Mutating a nanobody against a bacterial PIN domain nuclease

Target, a bacterial PIN domain nuclease (possibly one domain of the protein): MIHLDTHVLAWLAGGHQSRIPAPVLDRIESEQVTYSPMARLELSYLHEIGRIAHPADRVLSHLRRTIGAGEDGTAFPDVVEEACRLEWTRDPFDRLIAAQAIAAGCPLATGDRILREALPDHTVWGPTSQK

Starting nanobody, numbered sequentially along the chain: EVQLLESGGGEVQPGGSLRLSCAASGFRMGIQELSWYRQAPGKQREWVSYITKGGDTGYAESVKGRFTISRDNAKNTLYLQMSSLRAEDTAVYYCAKGVLKLDPEDDDEAYLVWGQGTLVTVKP

Predicted starting complex, target first:
């Protein structure tokens, strides 16, 4: 099982697979794809500020149908307990999205350099994507 | 660039069979749902079949039991096996993938990327 951050979700919905490294696409093809409820909130925020054209429910319903993406159900108190340990970030979206993946025992697919450098054992990306 | 190329169409007698292929490039077809559509002369395009990432399939009632969708992810190729063909199956057949426009464009529906199509003619 692999978690996707908000950017990877948006890229897949928009048909931009070329922005996603091959190791991540390999896992998306072979594994169950999931995301944090905080990624749903971030998509809603992006729609509110005019960065995406559709509400989060529309984007996520599209992804559920097209790639089988589901929302992770790990209990929120357990996610928050993990998030409290991620003191290297003040971004609540990144913090809770990363915490969700850790609490679920799954890697997070993210191109974010800060997340990958802080959580090398919990994140997946490409071998050359951020150099 | 995403490209879809249909092939395998042709002329066939009623009751005959054909296998359509759709070669894809620029994306991995194994990670998302794919569909077949068709357009008969003078009609709107209509949905025929889908296959999901997990291999679940669905069919329009008019083709159920006669058509089988499949794909080969290693070859990045989608197939439609058609059997017991009828005159009403005469159409240009298209493969398609769904895309949702995320730029600030007011579009409430999934956006489909299409191939150029392959003609199937079933003689009356």
């Amino acid at each position: 099982m692999i978690h996707l951050d908000t950017h990877v979700l948006a890229w897949l919905a928009g048909g931009h697979q070329s922005r996603i490294p091959a190791p991540v696409l390999d896992r998306i093809e072979s594994e169950q794809v999931t995301y944090s409820p905080m990624a749903r909130l971030e998509l809603s925020y992006l729609h509110e500020i005019g960065r995406i054209a559709h509400p989060a429910d529309r984007v996520l319903s599209h992804l559920r149908r097209t790639i089988g993406a589901g929302e992770d159900g790990t209990a929120f108190p357990d996610v928050v307990e993990e998030a409290c340990r991620l003191e290297w970030t003040r971004d609540p979206f990144d913090r809770l999205i990363a915490a969700q993946a850790i609490a679920a025992g799954c890697p997070l697919a993210t191109g974010d350099r800060i997340l990958r450098e802080a959580l090398p054992d919990h994140t997946v990306w490409g071998p050359t994507s951020q150099k | 660039e995403v490209q879809l190329l249909e092939s395998g169409g042709g002329e066939v007698q009623p009751g005959g069979s054909l296998r359509l292929s759709c070669a894809a490039s620029g994306f991995r077809m194994g990670i998302q749902e794919l569909s077949w559509y068709r357009q008969a002369p003078g009609k709107q395009r209509e949905w025929v079949s889908y296959i999901t990432k997990g291999g679940d399939t669905g069919y329009a009632e008019s083709v159920k039991g006669r058509f089988t969708i499949s794909r080969d992810n290693a070859k990045n190729t989608l197939y439609l096996q058609m059997s017991s063909l009828r005159a009403e199956d005469t159409a240009v057949y298209y493969c398609a993938k769904g895309v949702l426009k995320l730029d600030p464009e007011d579009d409430d529906e999934a956006y489909l990327v299409w191939g150029q199509g392959t003609l199937v003619t079933v003689k009356p």

All structures and changes in binding described here are computed predictions, unconfirmed by measurement.

1. The binder's Tyr50, in CDR2, grazes target Arg65. Its Leu100, in CDR3, forms a backbone hydrogen bond with target Ala13 and nestles against His54, Arg58, Val59 and His62. Will Tyr50→Phe with Leu100→Phe let the binder engage the target more strongly? Prediction: No, less strongly. The variant cannot be placed reliably on the target. A rigid ring may fit the leucine's site poorly, but the loss of the tyrosine hydroxyl could also matter. The start remains the running best.

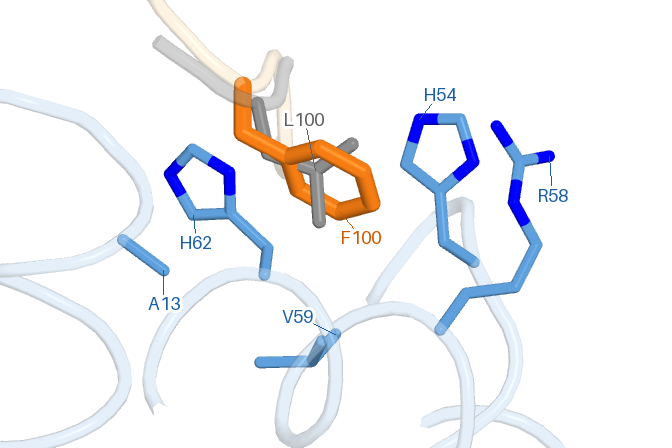
Leu100→Phe, with the old side chain in gray, the new one in orange, and target Ala13, His54, Arg58, Val59 and His62 in blue. Here and below, any dashes link polar atoms that lie close in one sampled model; only those that persist from model to model count as bonds in the text.

2. This step combines Gly30→Arg, at a CDR1 position that brushes target Glu29, with Tyr50→His and Leu100→Ser at the sites just described. If the budget covers only variants that improve binding, does this one qualify? Prediction: It doesn't; binding goes down sharply. No dependable complex emerges. Small, polar serine probably cannot replace leucine's hydrophobic packing, though the three effects cannot be separated.

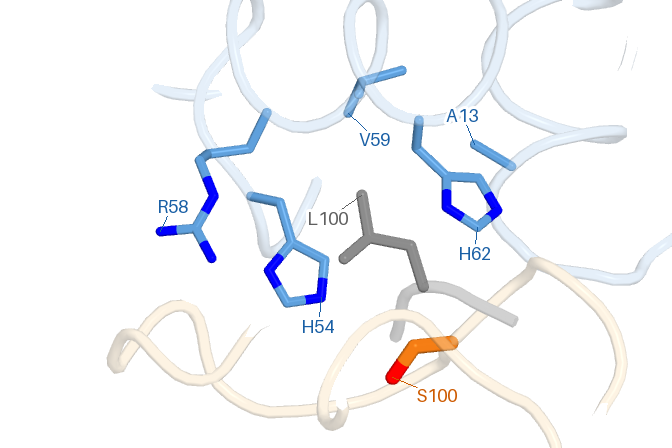
Leu100→Ser beside target Ala13, His54, Arg58, Val59 and His62.

3. Lys53, in CDR2, hydrogen-bonds to the backbone of target Ile28 and Glu31 and lies against Glu29 and Ile67. Asp108, in CDR3, skims target His54. Does Lys53→Asn with Asp108→Tyr enhance binding? Prediction: No, it greatly reduces binding. The new contacts are uncertain. Lysine suits the exposed carbonyls at a helix end, and asparagine may be too short to reach them, although the added tyrosine could share the blame.

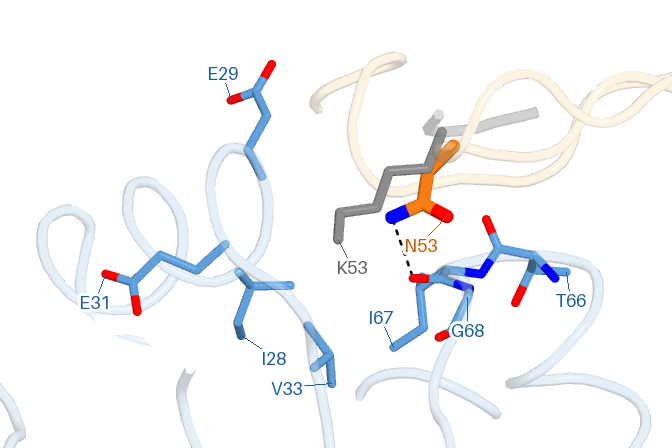
Lys53→Asn with target residues including Ile28, Glu29, Glu31 and Ile67.

4. Binder Lys53 reaches the target backbone around Ile28, while binder Leu100 and, more loosely, Asp108 meet target His54. What would you expect from Lys53→His, Leu100→His and Asp108→Glu together? Prediction: Expect much weaker binding. The binder has no trustworthy placement. Histidine plausibly reproduces neither lysine's charged reach nor leucine's oily surface, but no mutation here is tested alone.

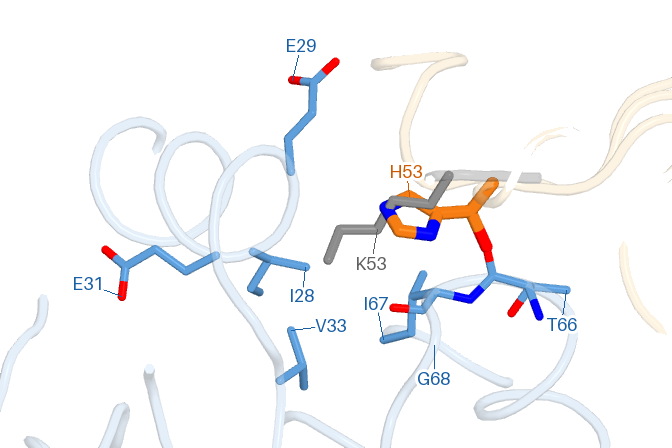
Lys53→His near target Ile28, Glu29, Glu31 and Ile67.

5. Pro104, in CDR3, makes only glancing contact with target Gly50 and Ala53. Is the Pro104→Gly variant worse at binding than the running best? Prediction: No, they're comparable. Glycine still brushes target Ala53, and binder Leu102 gains packing against target Gly14. The proline ring seems to contribute little in this design. The mutation is not kept.

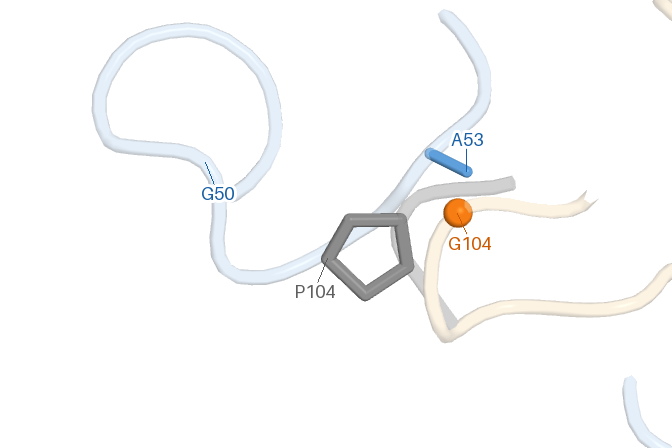
Pro104→Gly with target Gly50 and Ala53.

6. Val99, in CDR3, rests on target Gly14 and Gly15. Gln32, in CDR1, lightly meets target Gln17, Thr66 and Ile67, and Ala110, in CDR3, just reaches target Arg58. Would Gln32→Phe, Val99→Pro and Ala110→Pro raise or lower binding relative to the running best? Prediction: Lower it, most likely by a lot. No reliable structure shows why. Proline restricts the backbone and removes its amide hydrogen, which might distort CDR3 at position 99; the bulky phenylalanine is another suspect.

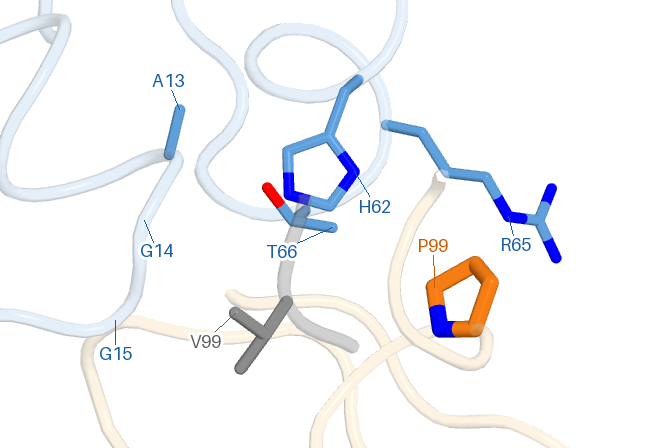
Val99→Pro, laid onto the earlier design's pose, with target Ala13, Gly14, Gly15 and His62.

7. Glu33, in CDR1, lies against target Arg65 and Thr66, forming a salt bridge with the first and a backbone hydrogen bond with the second. Will Glu33→Arg let the binder engage the target more strongly? Prediction: Yes, far more strongly. Arginine keeps the packing and the backbone bond but puts a positive charge beside target Arg65, and binder Lys53 loses its packing against target Ile67. These contacts do not explain the gain, and charge pairing alone would suggest a loss. This variant becomes the running best.

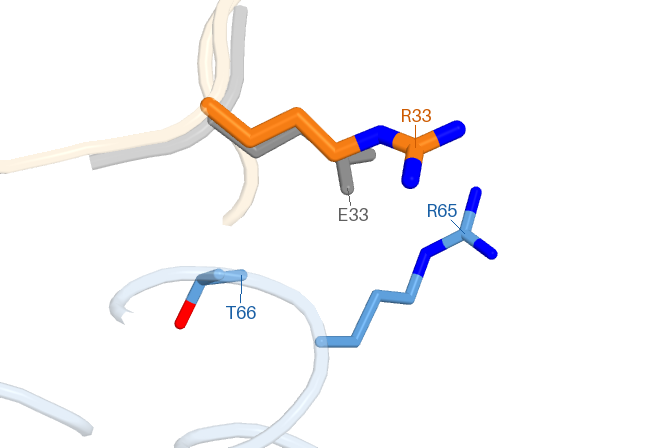
Glu33→Arg beside target Arg65 and Thr66.

8. Leu102, in CDR3, touches target Ala10 and Ile52 and pairs its backbone with that of Ala53. Binder Arg33 lies along target Arg65 and Thr66, and binder Val99 covers target Gly14 and Gly15. Does the combination of Arg33→Tyr, Val99→Ile and Leu102→Tyr qualify for a budget reserved for improvements? Prediction: It doesn't; binding falls steeply. The complex cannot be modelled with confidence. Giving up Arg33 may be costly, and the larger CDR3 side chains may crowd the target.

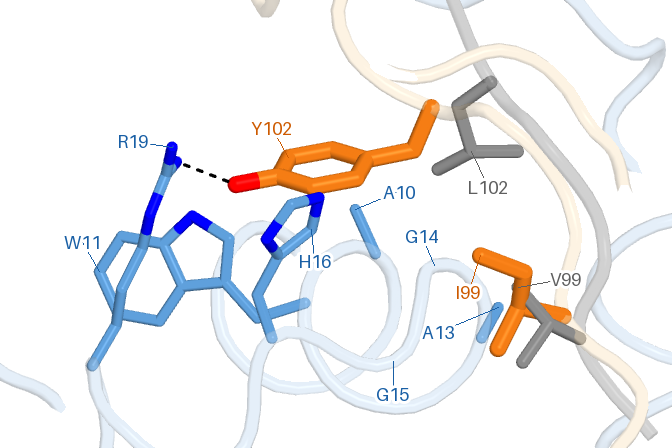
Leu102→Tyr and Val99→Ile with target Ala10, Trp11, Ala13, Gly14 and Gly15.

9. In the running best, Lys53 still bonds to the backbone of target Ile28 and Glu31, while binder Pro104 now sits against target Arg51 and Ile52. Does Lys53→Ser with Pro104→Tyr enhance binding? Prediction: No, it reduces binding severely. Serine bonds to the backbone of target Ile67 instead. Tyrosine spreads over target Gly50, Ile52 and Ala53, bonding to the Ile52 backbone, and binder Gln32 loses packing against target Thr66. The new contacts may fail to repay the loss of lysine's bonds, a reading consistent with steps 3 and 4.

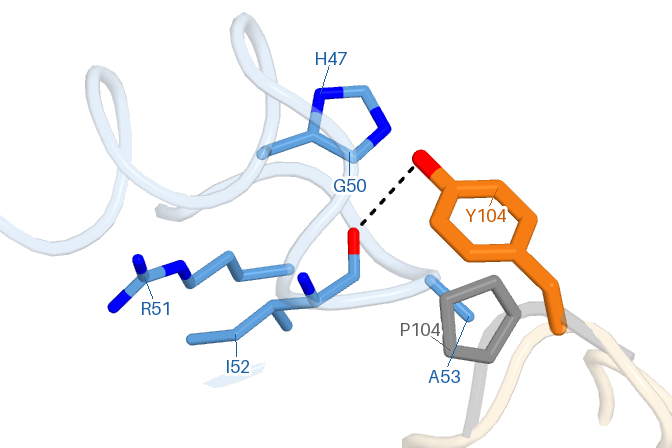
Pro104→Tyr with target Gly50, Arg51, Ile52 and Ala53.

10. Binder Val99 covers target Gly14 and Gly15. What would you expect from Val99→Ala alone? Prediction: Expect weaker binding. Alanine only grazes target Ala13 and His62. Binder Leu102 picks up target Gly14, while binder Leu100 lets go of target Arg58. Glycines leave the target backbone exposed, and a methyl group is probably too small to cover it.

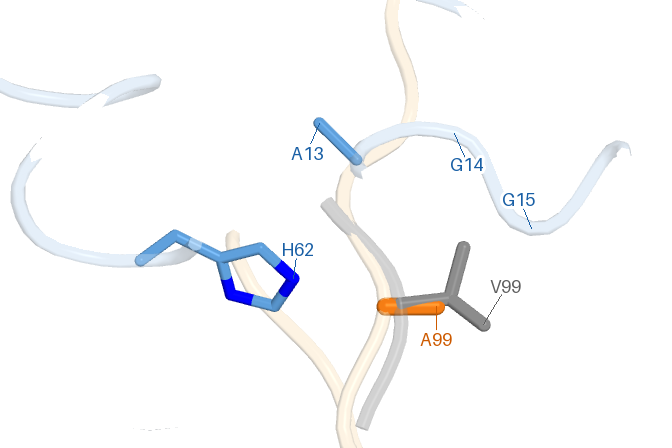
Val99→Ala with target Ala13, Gly14, Gly15 and His62.

11. Phe27, in CDR1, leans on target Gln17. Is the Phe27→Asn variant worse at binding than the running best? Prediction: Yes, far worse. Its position on the target is unresolved. An aromatic residue here often supports a nanobody's CDR1 fold, so a small polar replacement may cost both the contact and the loop's shape.

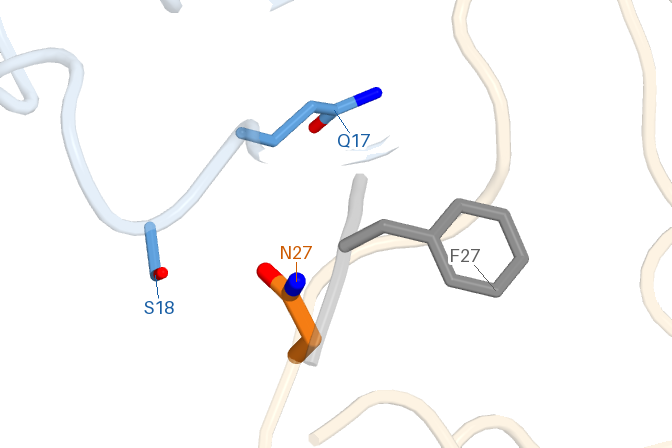
Phe27→Asn, laid onto the earlier design's pose, with target Gln17 and Ser18.

12. In CDR3, Gly98 skims target His62, Val99 rests on target Gly14 and Gly15, and Ala110 brushes target Arg58. Would Gly98→Glu, Val99→Asp and Ala110→Pro raise or lower binding? Prediction: Raise it, most likely. Glu98 meets target His62 and forms a salt bridge with Arg65, Asp99 still covers the target glycines, and Pro110 presses against target Arg58. Binder Gln32 trades packing against target Thr66 for a hydrogen bond to Gln17, and binder Leu100 loses its packing against target Arg58. An acid plausibly suits this basic helix, though no single mutation can take the credit. All three join the running best.

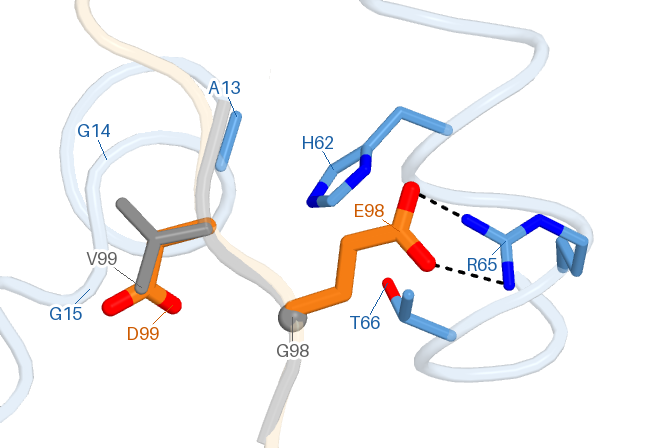
Val99→Asp and Gly98→Glu with target Gly14, Gly15, His62 and Arg65.

13. Binder Gln32 now hydrogen-bonds to target Gln17, and Lys101, in CDR3, bonds through its backbone to target His54. Will Gln32→Leu with Lys101→Asn let the binder engage the target more strongly? Prediction: Yes, more strongly. Asn101 keeps the backbone bond, while Leu32 makes only light contact with target Gln17, Thr66 and Ile67. Binder Ile31 gains packing against target Ile67, as does binder Glu98 against target Arg65, so the benefit may come from neighbours settling closer. Both mutations are carried forward.

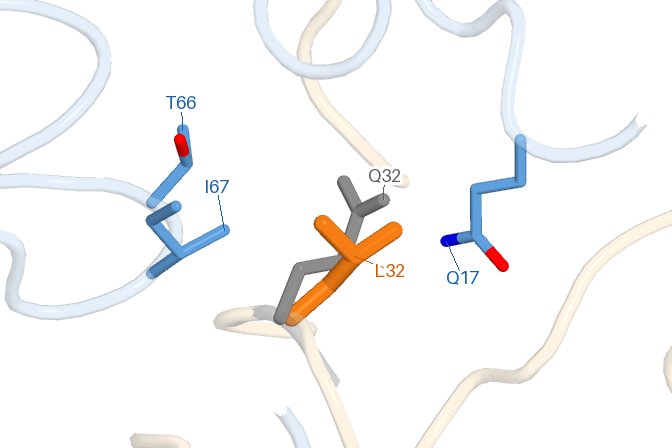
Gln32→Leu with target Gln17, Thr66 and Ile67.

14. Arg28, in CDR1, forms salt bridges with target Asp26 and Glu29, lies along Leu25 and Glu29, and bonds through its backbone to Gln17. If only improvements can be funded, does Arg28→Gly qualify? Prediction: It doesn't; binding drops a long way. No convincing bound arrangement is found. Removing the side chain probably forfeits both packing and charge pairing on this acidic helix, and glycine may also loosen the loop.

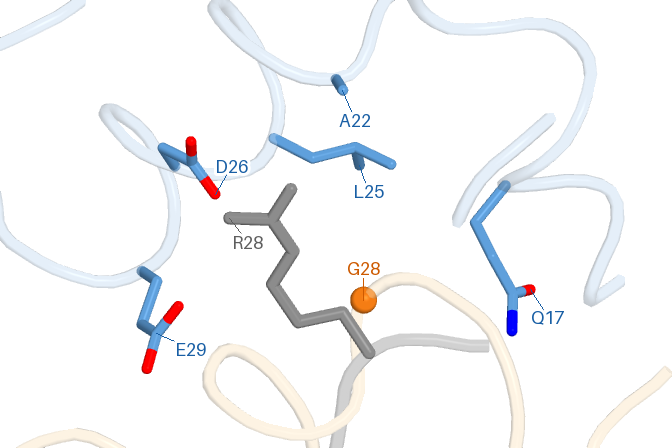
Arg28→Gly with target Gln17, Ala22, Leu25, Asp26 and Glu29.

15. Binder Arg28 pairs with target Asp26 and Glu29, and binder Pro104 sits against target Gly50, Arg51 and Ile52. Does Arg28→Tyr with Pro104→Ser enhance binding? Prediction: No, binding is essentially unaltered. Tyrosine keeps the backbone bond to target Gln17, and it both touches and hydrogen-bonds to Glu29. Serine's backbone bonds to target His54. Binder Ile31 shifts from target Ile67 to Gln17, while binder Leu100 and Leu102 gain packing against target Arg58 and Gly14, respectively. A large side chain reaching target Glu29 may stand in for arginine, unless the other changes mask a loss. Neither mutation is kept.

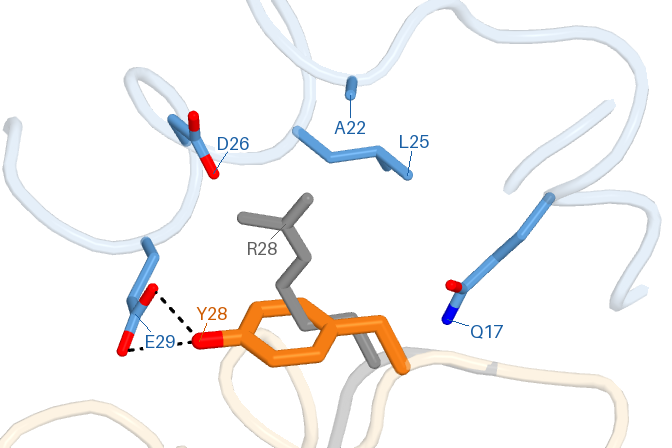
Arg28→Tyr with target Gln17, Ala22, Leu25, Asp26 and Glu29.

The best design overall comes from step 13 and is predicted to bind far better than the start. It carries Gln32→Leu, Glu33→Arg, Gly98→Glu, Val99→Asp, Lys101→Asn and Ala110→Pro.

Final sequence: EVQLLESGGGEVQPGGSLRLSCAASGFRMGILRLSWYRQAPGKQREWVSYITKGGDTGYAESVKGRFTISRDNAKNTLYLQMSSLRAEDTAVYYCAKEDLNLDPEDDDEPYLVWGQGTLVTVKP

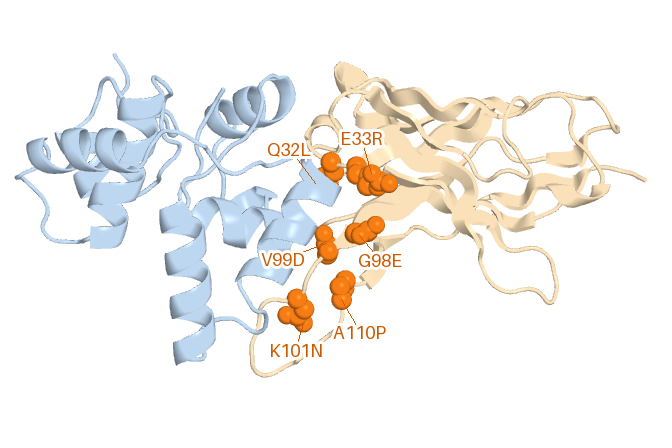
The final complex, with the target in pale blue, the binder in pale orange, and side chains that differ from the start as orange spheres.

In CDR1 and CDR2, the predictions favor phenylalanine at binder position 27, a large side chain at 28 that can bond to target Glu29, and arginine over glutamate at 33, despite the nearby target Arg65. Binder Ile31 supplies hydrophobic packing. Lys53 appears worth keeping for its reach to the target backbone, although it is never changed alone.

In CDR3, they favor Glu98, Asp99 and Pro110 as a set, with enough side chain at 99 to cover the target's glycines. Leucines at 100 and 102 provide packing and backbone hydrogen bonds, and Asn101 is favored together with Leu32 in CDR1.

The clearest predicted losses to avoid come from putting asparagine at 27, glycine at 28 or alanine at 99. Replacing binder Lys53, Leu100 or Leu102 also looks risky, though that evidence comes only from combined mutations.